Side-chain replacements in a minibinder against NADH:ubiquinone oxidoreductase

The starting design was an 83-residue helical minibinder, modelled against NADH:ubiquinone oxidoreductase from Paraferrimonas haliotis, possibly a single domain of that protein. All structures and binding changes described here were computed, not measured.

Target sequence: MDLGAAISTEQYQQVISVDSRNWSRVNDTVMGGLSRGRFVDNEGVGVFEGFVSLANNGGFALVRQATAAPLFRPQRISIKVKGDGKRYRLRLKSRANAYPIGYDAPFQTRAGVWQEFSFDPSRFQPKFRGQPVANAAPLRFDDVSEVGFIIADKQAGEFRLQIASISWQTN

Starting binder sequence: MSEDEKLYRRIVRLLTEIAEIIEADPNGEKGEEIKDKFARLYREYKDSEKGMKLLKRAWNLFPEYRQFLDEILHDIIKEIENE

Predicted complex (target, then binder):
């Protein structure tokens, strides 16, 4: 457990690894899609990259990591990323609603620019089969079991998202 | 009708039953039932080249559920690998 600078009375952080060994991919290829996503390392930066193909009713790439519940009650999840101008989603799964409901927060990248995004739970919409769910339990960050990144929404072509950090934060 | 066509129609029927449960479940309350039915279907055919070919063909009839079903499938594969 890494408490870092969060030992101060104003901040507590818990880092989520960007080491590729902790990430797995979900592709549309098992059933004949042609998209390829992967998570790799580049000099201490995680990289979600590949291409999205709309052929054979495919059209997404997803990488994900199972995570331990945070040891405190974070108010935000923050990411530092450099994208390619495409739109991505930060995906969370909670233990209370892990299956089949995902919680997605979209973020728009500007090509070649490092950006920081900070999300409170209200930025995440619970989704079932891509549709909003009105009756899902509220997302609690201290109950999260999985973190992921998605590219979809008919964005065919090569994609690249560099991920320098992911962290749970107070405040 | 050939044996392959009979098998294909059975696979399509089973996927259609799953799709009907999904449509009748807008709040995701039957998630375990959906996963269990899908897992049985996948286990039946995962080791058959013919079965997988026909399953892939039938999969293309449900484009509106494609990502959702692919995500479930990866969970099922992980569970099987851990057995």
């Amino acid at each position: 457990m890494d408490l870092g600078a969060a030992i101060s009375t104003e901040q507590y952080q818990q880092v989520i690894s960007v080491d590729s060994r902790n990430w797995s991919r979900v592709n549309d290829t098992v059933m004949g899609g042609l998209s390829r996503g992967r998570f790799v390392d580049n000099e201490g930066v995680g990289v979600f990259e590949g291409f999205v193909s709309l052929a054979n009713n495919g059209g997404f790439a997803l990488v994900r990591q199972a995570t331990a519940a945070p040891l405190f009650r974070p108010q935000r999840i923050s990411i530092k990323v450099k994208g390619d101008g495409k739109r991505y989603r930060l995906r969370l799964k909670s233990r209370a609603n892990a299956y089949p409901i995902g919680y997605d927060a979209p973020f728009q990248t500007r090509a070649g620019v490092w950006q920081e995004f900070s999300f409170d739970p209200s930025r995440f919409q619970p989704k079932f089969r891509g549709q909003p769910v009105a009756n899902a339990a509220p997302l609690r960050f201290d109950d999260v079991s999985e973190v992921g990144f998605i590219i979809a929404d008919k964005q065919a072509g090569e994609f690249r998202l560099q991920i320098a950090s992911i962290s749970w934060q107070t405040n | 009708m050939s044996e392959d066509e009979k098998l294909y129609r059975r696979i399509v029927r089973l996927l259609t039953e799953i799709a009907e449960i999904i449509e009748a479940d807008p709040n995701g309350e039957k998630g375990e039932e959906i996963k269990d039915k899908f897992a049985r279907l996948y286990r039946e055919y995962k080791d058959s080249e013919k079965g997988m070919k026909l399953l892939k063909r039938a999969w293309n009839l449900f484009p509106e559920y494609r990502q959702f079903l692919d995500e479930i499938l990866h969970d099922i594969i992980k569970e099987i690998e851990n057995e």

The binder lay with helix 4 across the target's strands and neighbouring loops. On this helix, F68 packed against target P100, F128 and R129, while E71 and D75 formed salt bridges with target R91 and R64. Binder Y42, M52, L55, K56 and W59, mostly from helix 3, gathered around M31 in a target loop, and binder R66 hydrogen-bonded to the backbone of target D28, M31 and N56. Helix 1 added a salt bridge from E23 to target R129. Each trial was made on the running best, initially this design, and compared with it.

Trial 1. L55→R, in helix 3, was predicted to impair binding. The leucine had packed against target M31; the arginine did so too and added a hydrogen bond to the backbone of target V30. Elsewhere, binder Y42 and M52 lost touch with M31, and D25 and I34 took over from K35 at target Y99. The long, charged side chain may have disturbed the nonpolar cluster around the methionine.

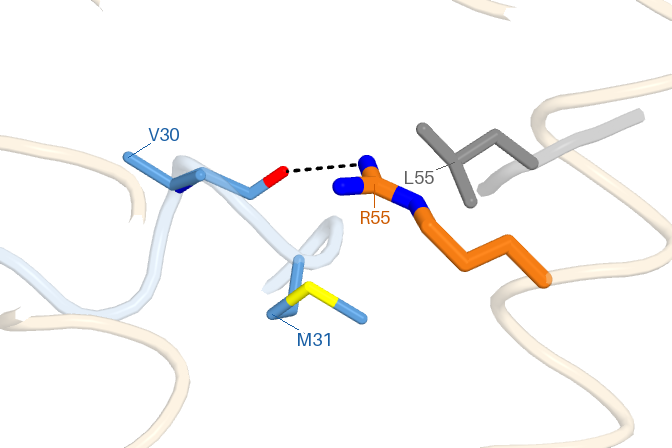
L55→R beside target V30 and M31, with the old side chain in gray, the new one in orange and target residues in blue. Only one of the repeated predictions is pictured each time, with dashes for its possible hydrogen bonds; the description keeps to bonds found in a majority of the models.

Trial 2. M52→D, also in helix 3, was predicted to impair binding severely. The methionine had rested against target M31, and with aspartate the binder could not be placed reliably. A short, charged group is costly to remove from water and probably made a poor neighbour for a nonpolar side chain.

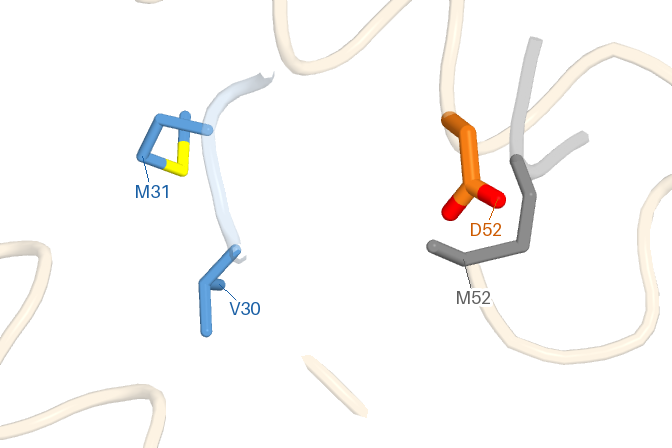
M52→D near target V30 and M31.

Trial 3. F68→L and E71→K, both in helix 4, were together predicted to impair binding greatly. The phenylalanine had contacted target P100, F128 and R129, and the glutamate had packed on target L62 while pairing with R91. No dependable bound arrangement emerged. Leucine offers less surface than an aromatic ring, and lysine would put a positive charge by R91, so either could have been responsible.

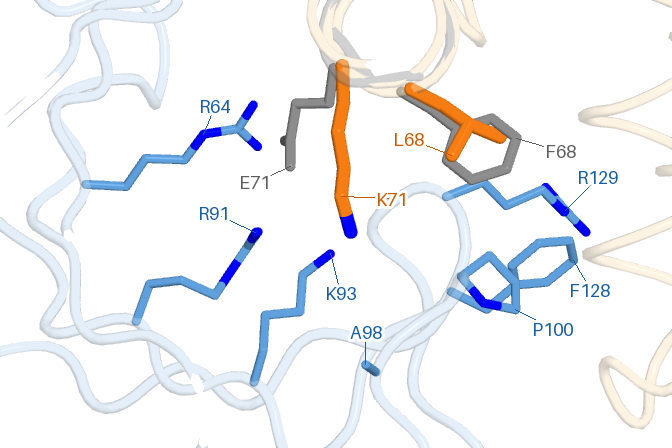
F68→L and E71→K laid onto the earlier design's pose, with target residues including R91, P100, F128 and R129.

Trial 4. N60→Q in helix 3 and H74→V in helix 4 were predicted to improve binding. Glutamine kept the backbone hydrogen bond to target N57, added another hydrogen bond to it and packed on target N56, plausibly through its longer reach. Valine still contacted target V26 but lacked the histidine's bond to the backbone of target N27. Binder E32 and D75 also engaged target Y99, and D25 displaced I22 as a partner of target F128. Neither replacement could be credited alone, and both were carried forward in the new running best.

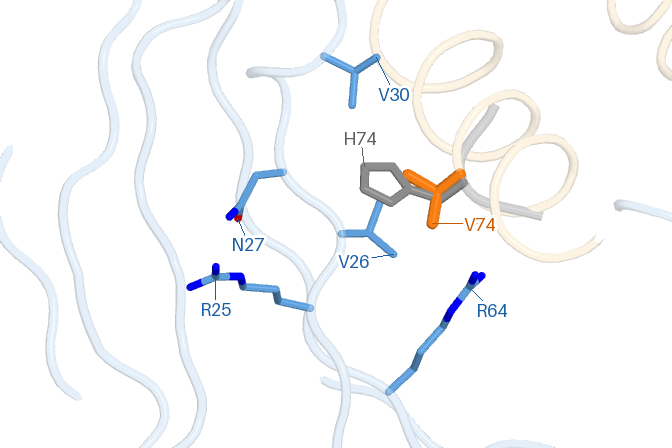
H74→V with target V26, N27 and nearby residues.

Trial 5. The pair E32→R, in helix 2, and I72→V, in helix 4, was predicted to impair binding. The glutamate had packed on target Y99, which the arginine only grazed. Valine, one carbon smaller than isoleucine, kept Y99 but lost target P100. Thinner packing on this loop could account for the result, although binder Q60 gained a hydrogen bond to the backbone of target M31.

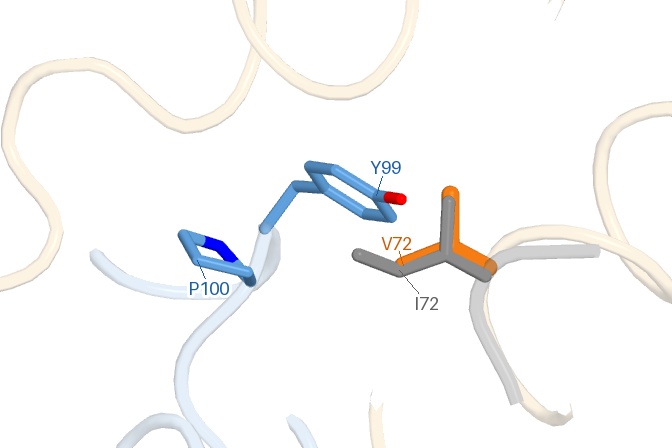
I72→V next to target Y99 and P100.

Trial 6. With E23→R in helix 1 and Q67→L in helix 4, the prediction was for impaired binding. The salt bridge from position 23 to target R129 gave way to a backbone hydrogen bond, and binder I22 gained one as well. Leucine extended the glutamine's contact with target F60 to include I150, while binder E32 left target Y99. The lost charge pair may have outweighed the added packing, but the replacements were not separated.

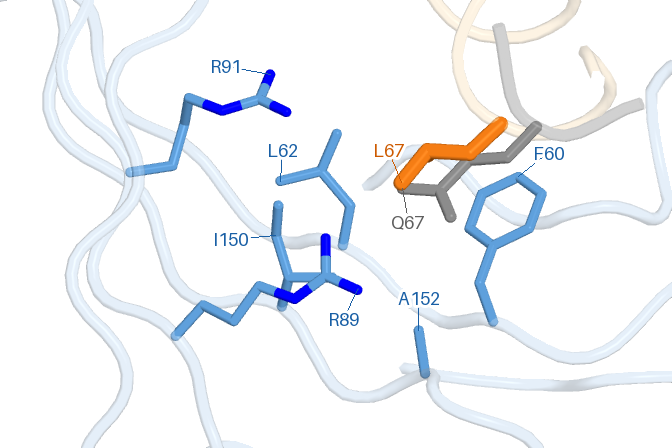
Q67→L among target residues including F60, L62 and I150.

Trial 7. K56→Q in helix 3, combined with D75→E in helix 4, was predicted to impair binding sharply. Glutamine stayed against target M31 and added a hydrogen bond to the backbone of target V30. Glutamate preserved the aspartate's salt bridge with target R64 and its packing on Y99, but lost the hydrogen bond to Y99 and came close to target E146. Repulsion between these two acids was a plausible cost, though the loss of the lysine may also have mattered.

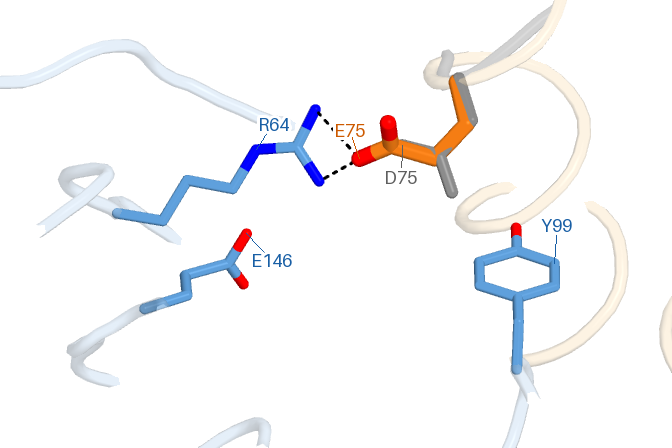
D75→E with target R64, Y99 and E146.

Trial 8. D25→E, in the loop after helix 1, was predicted to impair binding. The aspartate had packed on target F128, whereas glutamate made only marginal contact. Because the charge was the same, the shorter side chain presumably fitted this spot better.

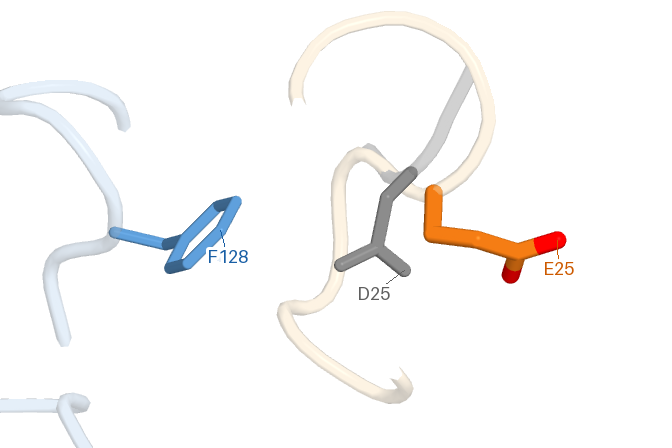
D25→E beside target F128.

Trial 9. For E29→K, in the same binder loop, the model predicted impaired binding. Neither side chain touched the target consistently. Binder I22 regained target F128 and binder E32 lost target Y99, so the charge reversal may have acted indirectly; local contacts did not explain it.

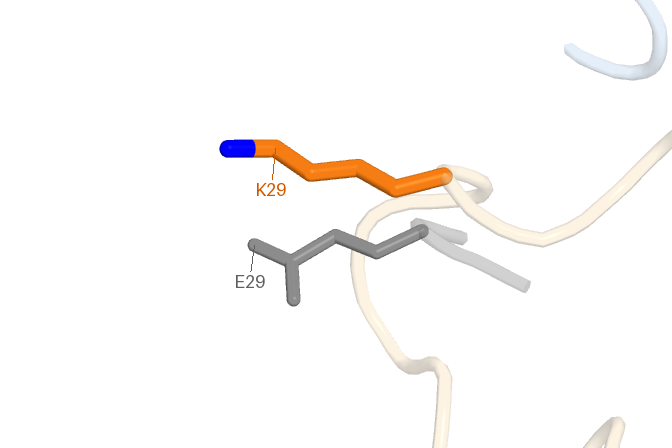
E29→K, with no target residue close enough to be drawn.

Trial 10. D70→S and K78→Y, in helix 4, were jointly predicted to impair binding. The aspartate had packed on target F60, while serine merely brushed it and its neighbours. Tyrosine removed the lysine's like-charge approach to target R64, but also its hydrogen bond to target S24, and found no lasting partner. Binder R66 lost its bond to the backbone of target D28, and binder I77 came off target V30, suggesting a looser seat for the helix.

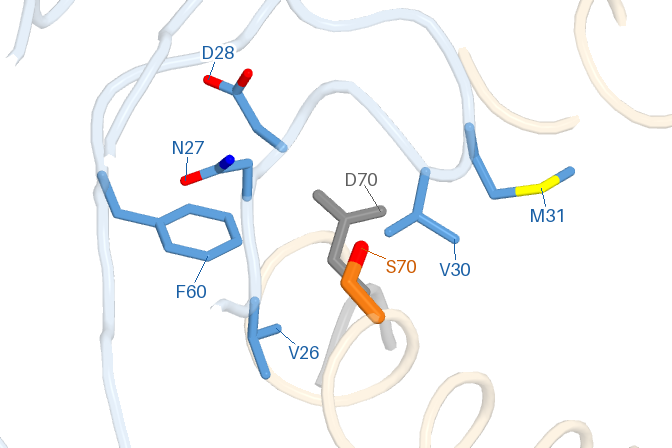
D70→S with target residues including V26, N27, V30 and F60.

Trial 11. K56→R in helix 3 and V74→N in helix 4 were predicted to improve binding. Arginine retained the packing on target M31 and hydrogen-bonded to the backbone of target V30. Asparagine kept the contact with target V26 and restored the bond to the N27 backbone once made by histidine. Both thus offered donors to the target's main chain, although a V30 bond had also appeared in the unfavorable trials 1 and 7 and was evidently not sufficient. The pair entered the running best, with their individual contributions unresolved.

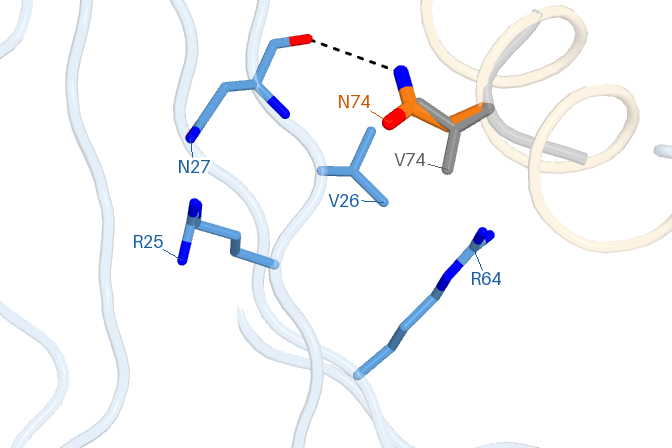
V74→N with target R25, V26, N27 and R64.

Trial 12. N27→D, in the loop after helix 1, and K35→R, in helix 2, were predicted to impair binding markedly. The asparagine had only skimmed target I101, V133 and N135, and the lysine had packed on target Y99. The variant had no well-defined position on the target. An added negative charge or a bulkier basic group may have fitted badly, but these modest contacts did not explain so large an effect.

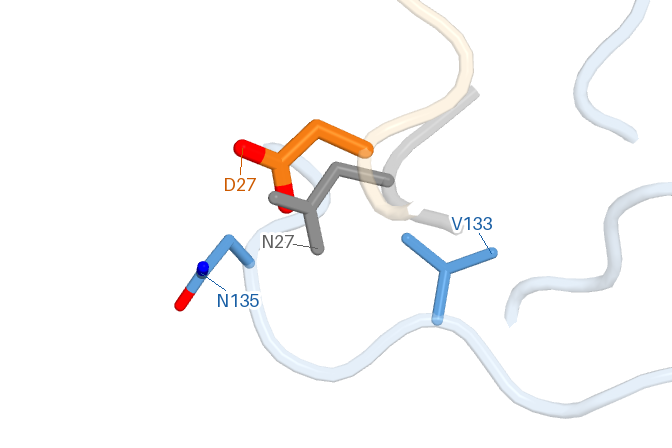
N27→D laid onto the earlier design's pose, near target V133 and N135.

Trial 13. A large impairment of binding was predicted for I22→E in helix 1 with E71→Q in helix 4. The isoleucine had packed on target R129, and the glutamate had contacted target L62 and R91. The model settled on no reliable complex. Neutral glutamine cannot form the R91 salt bridge, and trial 3 had also removed this acid, but each trial included another potentially damaging replacement.

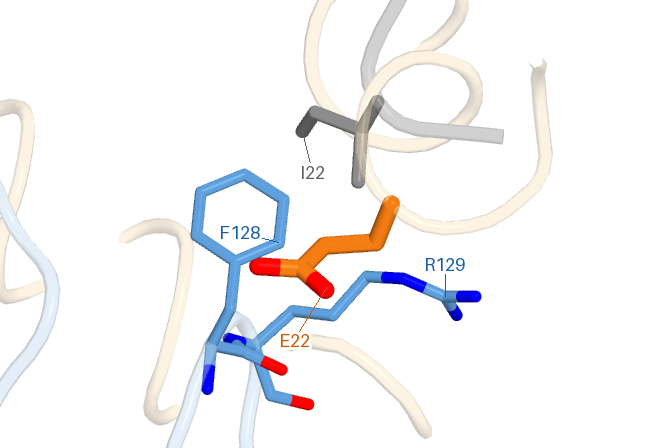
I22→E laid onto the earlier design's pose, near target F128 and R129.

Trial 14. W59→F, in helix 3, was predicted to impair binding heavily. Tryptophan had lain against target M31, and with phenylalanine the binder's placement became uncertain. An aromatic ring alone was apparently not enough; the larger indole may have been needed to cover the methionine or to support the binder's own fold.

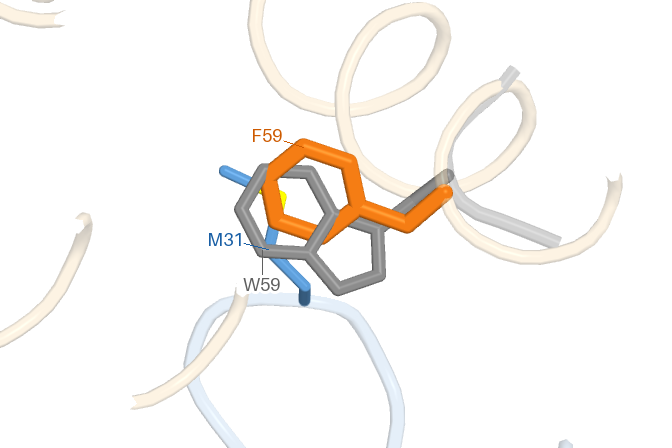
W59→F laid onto the earlier design's pose, beside target M31.

Trial 15. I34→M in helix 2 and R66→K in helix 4 were predicted to impair binding severely. The isoleucine had scarcely reached target F128, whereas the arginine had bonded to the backbone of target D28, M31 and N56 and packed on N57. No convincing bound structure resulted. Lysine keeps the charge but lacks arginine's broad fan of hydrogen-bond donors, making it the likelier cause, though it was not tested alone.

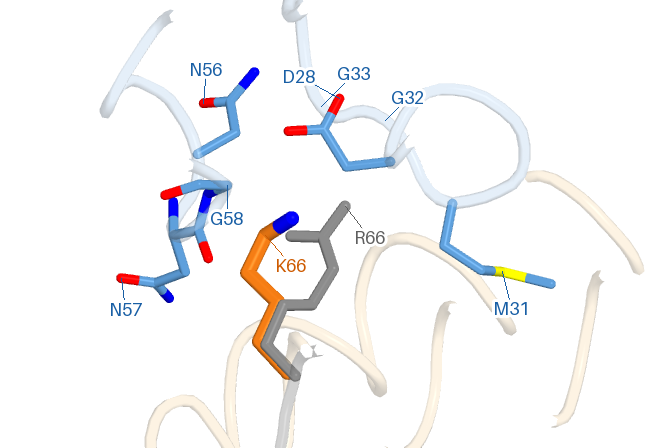
R66→K laid onto the earlier design's pose, with target residues including D28, M31, N56 and N57.

Trial 16. I72→A, in helix 4, was predicted to impair binding greatly. Like valine in trial 5, alanine kept target Y99 but lost P100. Binder E32 also came off Y99, D75 lost its hydrogen bond to it, and Y42 left target M31. New contacts from binder I22, N27 and Q60 did not compensate. This single replacement suggested that isoleucine's bulk helped seat the binder against the Y99 loop.

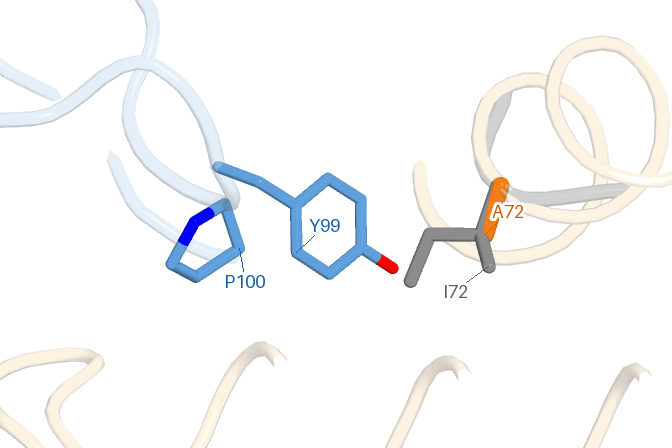
I72→A next to target Y99 and P100.

Trial 17. E32→L, in helix 2, was predicted to leave binding essentially unchanged. Leucine packed on target Y99 as glutamate had, suggesting that this contact did not depend on a negative charge. The running best kept its glutamate.

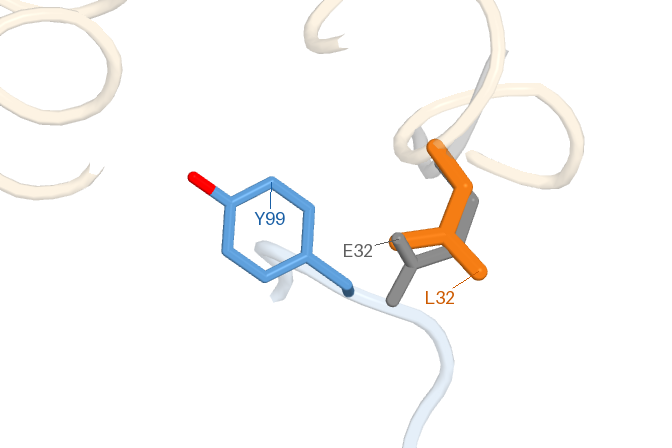
E32→L beside target Y99.

Trial 18. F38→L, in helix 2, was predicted to improve binding and was carried forward. Neither residue made persistent contact with the target, but binder Q60 gained a hydrogen bond to the backbone of target M31. The smaller side chain may have let the helices settle differently. That bond had also appeared in the unfavorable trials 5 and 16, so the contacts did not fully explain the gain.

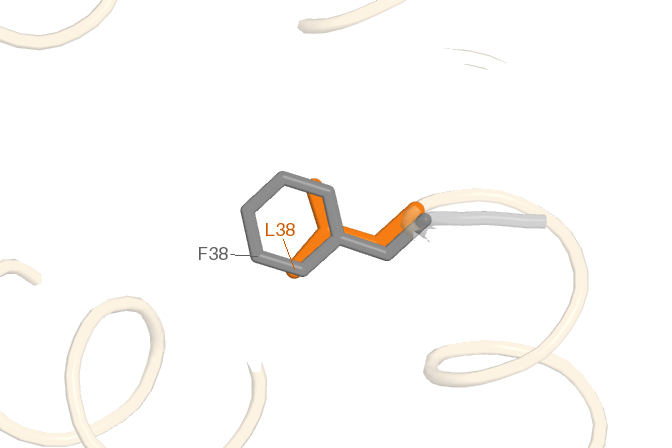
F38→L, with no target residue near enough to be drawn.

The design from trial 18 was the best overall, carrying F38→L, K56→R, N60→Q and H74→N, the last by way of valine. It was predicted to bind far better than the starting design, through a confidently modelled interface. Its N74 still packed on target V26, although the hydrogen bond to target N27 was no longer evident.

Final binder sequence: MSEDEKLYRRIVRLLTEIAEIIEADPNGEKGEEIKDKLARLYREYKDSEKGMKLLRRAWQLFPEYRQFLDEILNDIIKEIENE

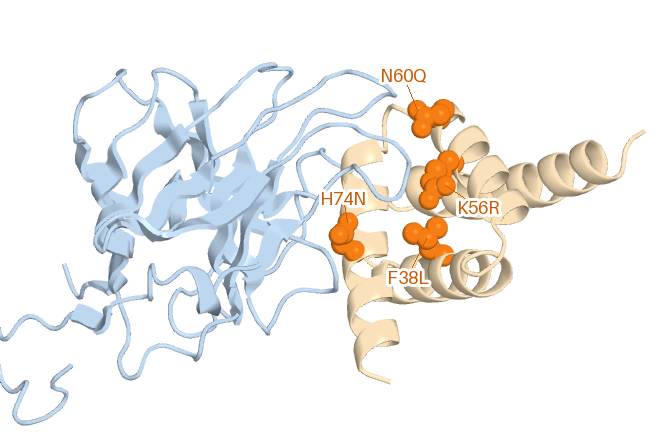
The final complex, with the target in pale blue, the binder in pale orange and side chains that differ from the start as orange spheres.

For this target, the predictions favored enclosing its M31 with sizeable nonpolar side chains, namely binder M52, L55 and W59, and filling the space at its Y99 and P100 with binder I72. They also favored a short acid at binder position 25 beside target F128, and leucine over phenylalanine at position 38, away from direct contact.

The remaining preferences rested on paired replacements and were less certain. They included an aromatic residue at binder position 68, and polar side chains able to reach the target's loops: R56 to V30, Q60 to N57 and R66 to the backbone of D28, M31 and N56. Acids at binder positions 23, 71 and 75 complemented target R129, R91 and R64, with aspartate at 75 staying clear of target E146. The predictions argued against placing charge at binder positions 52 or 55, shrinking 59 or 72, lengthening 25, reversing the charge at 29, or trading established packing and salt bridges for an extra hydrogen bond.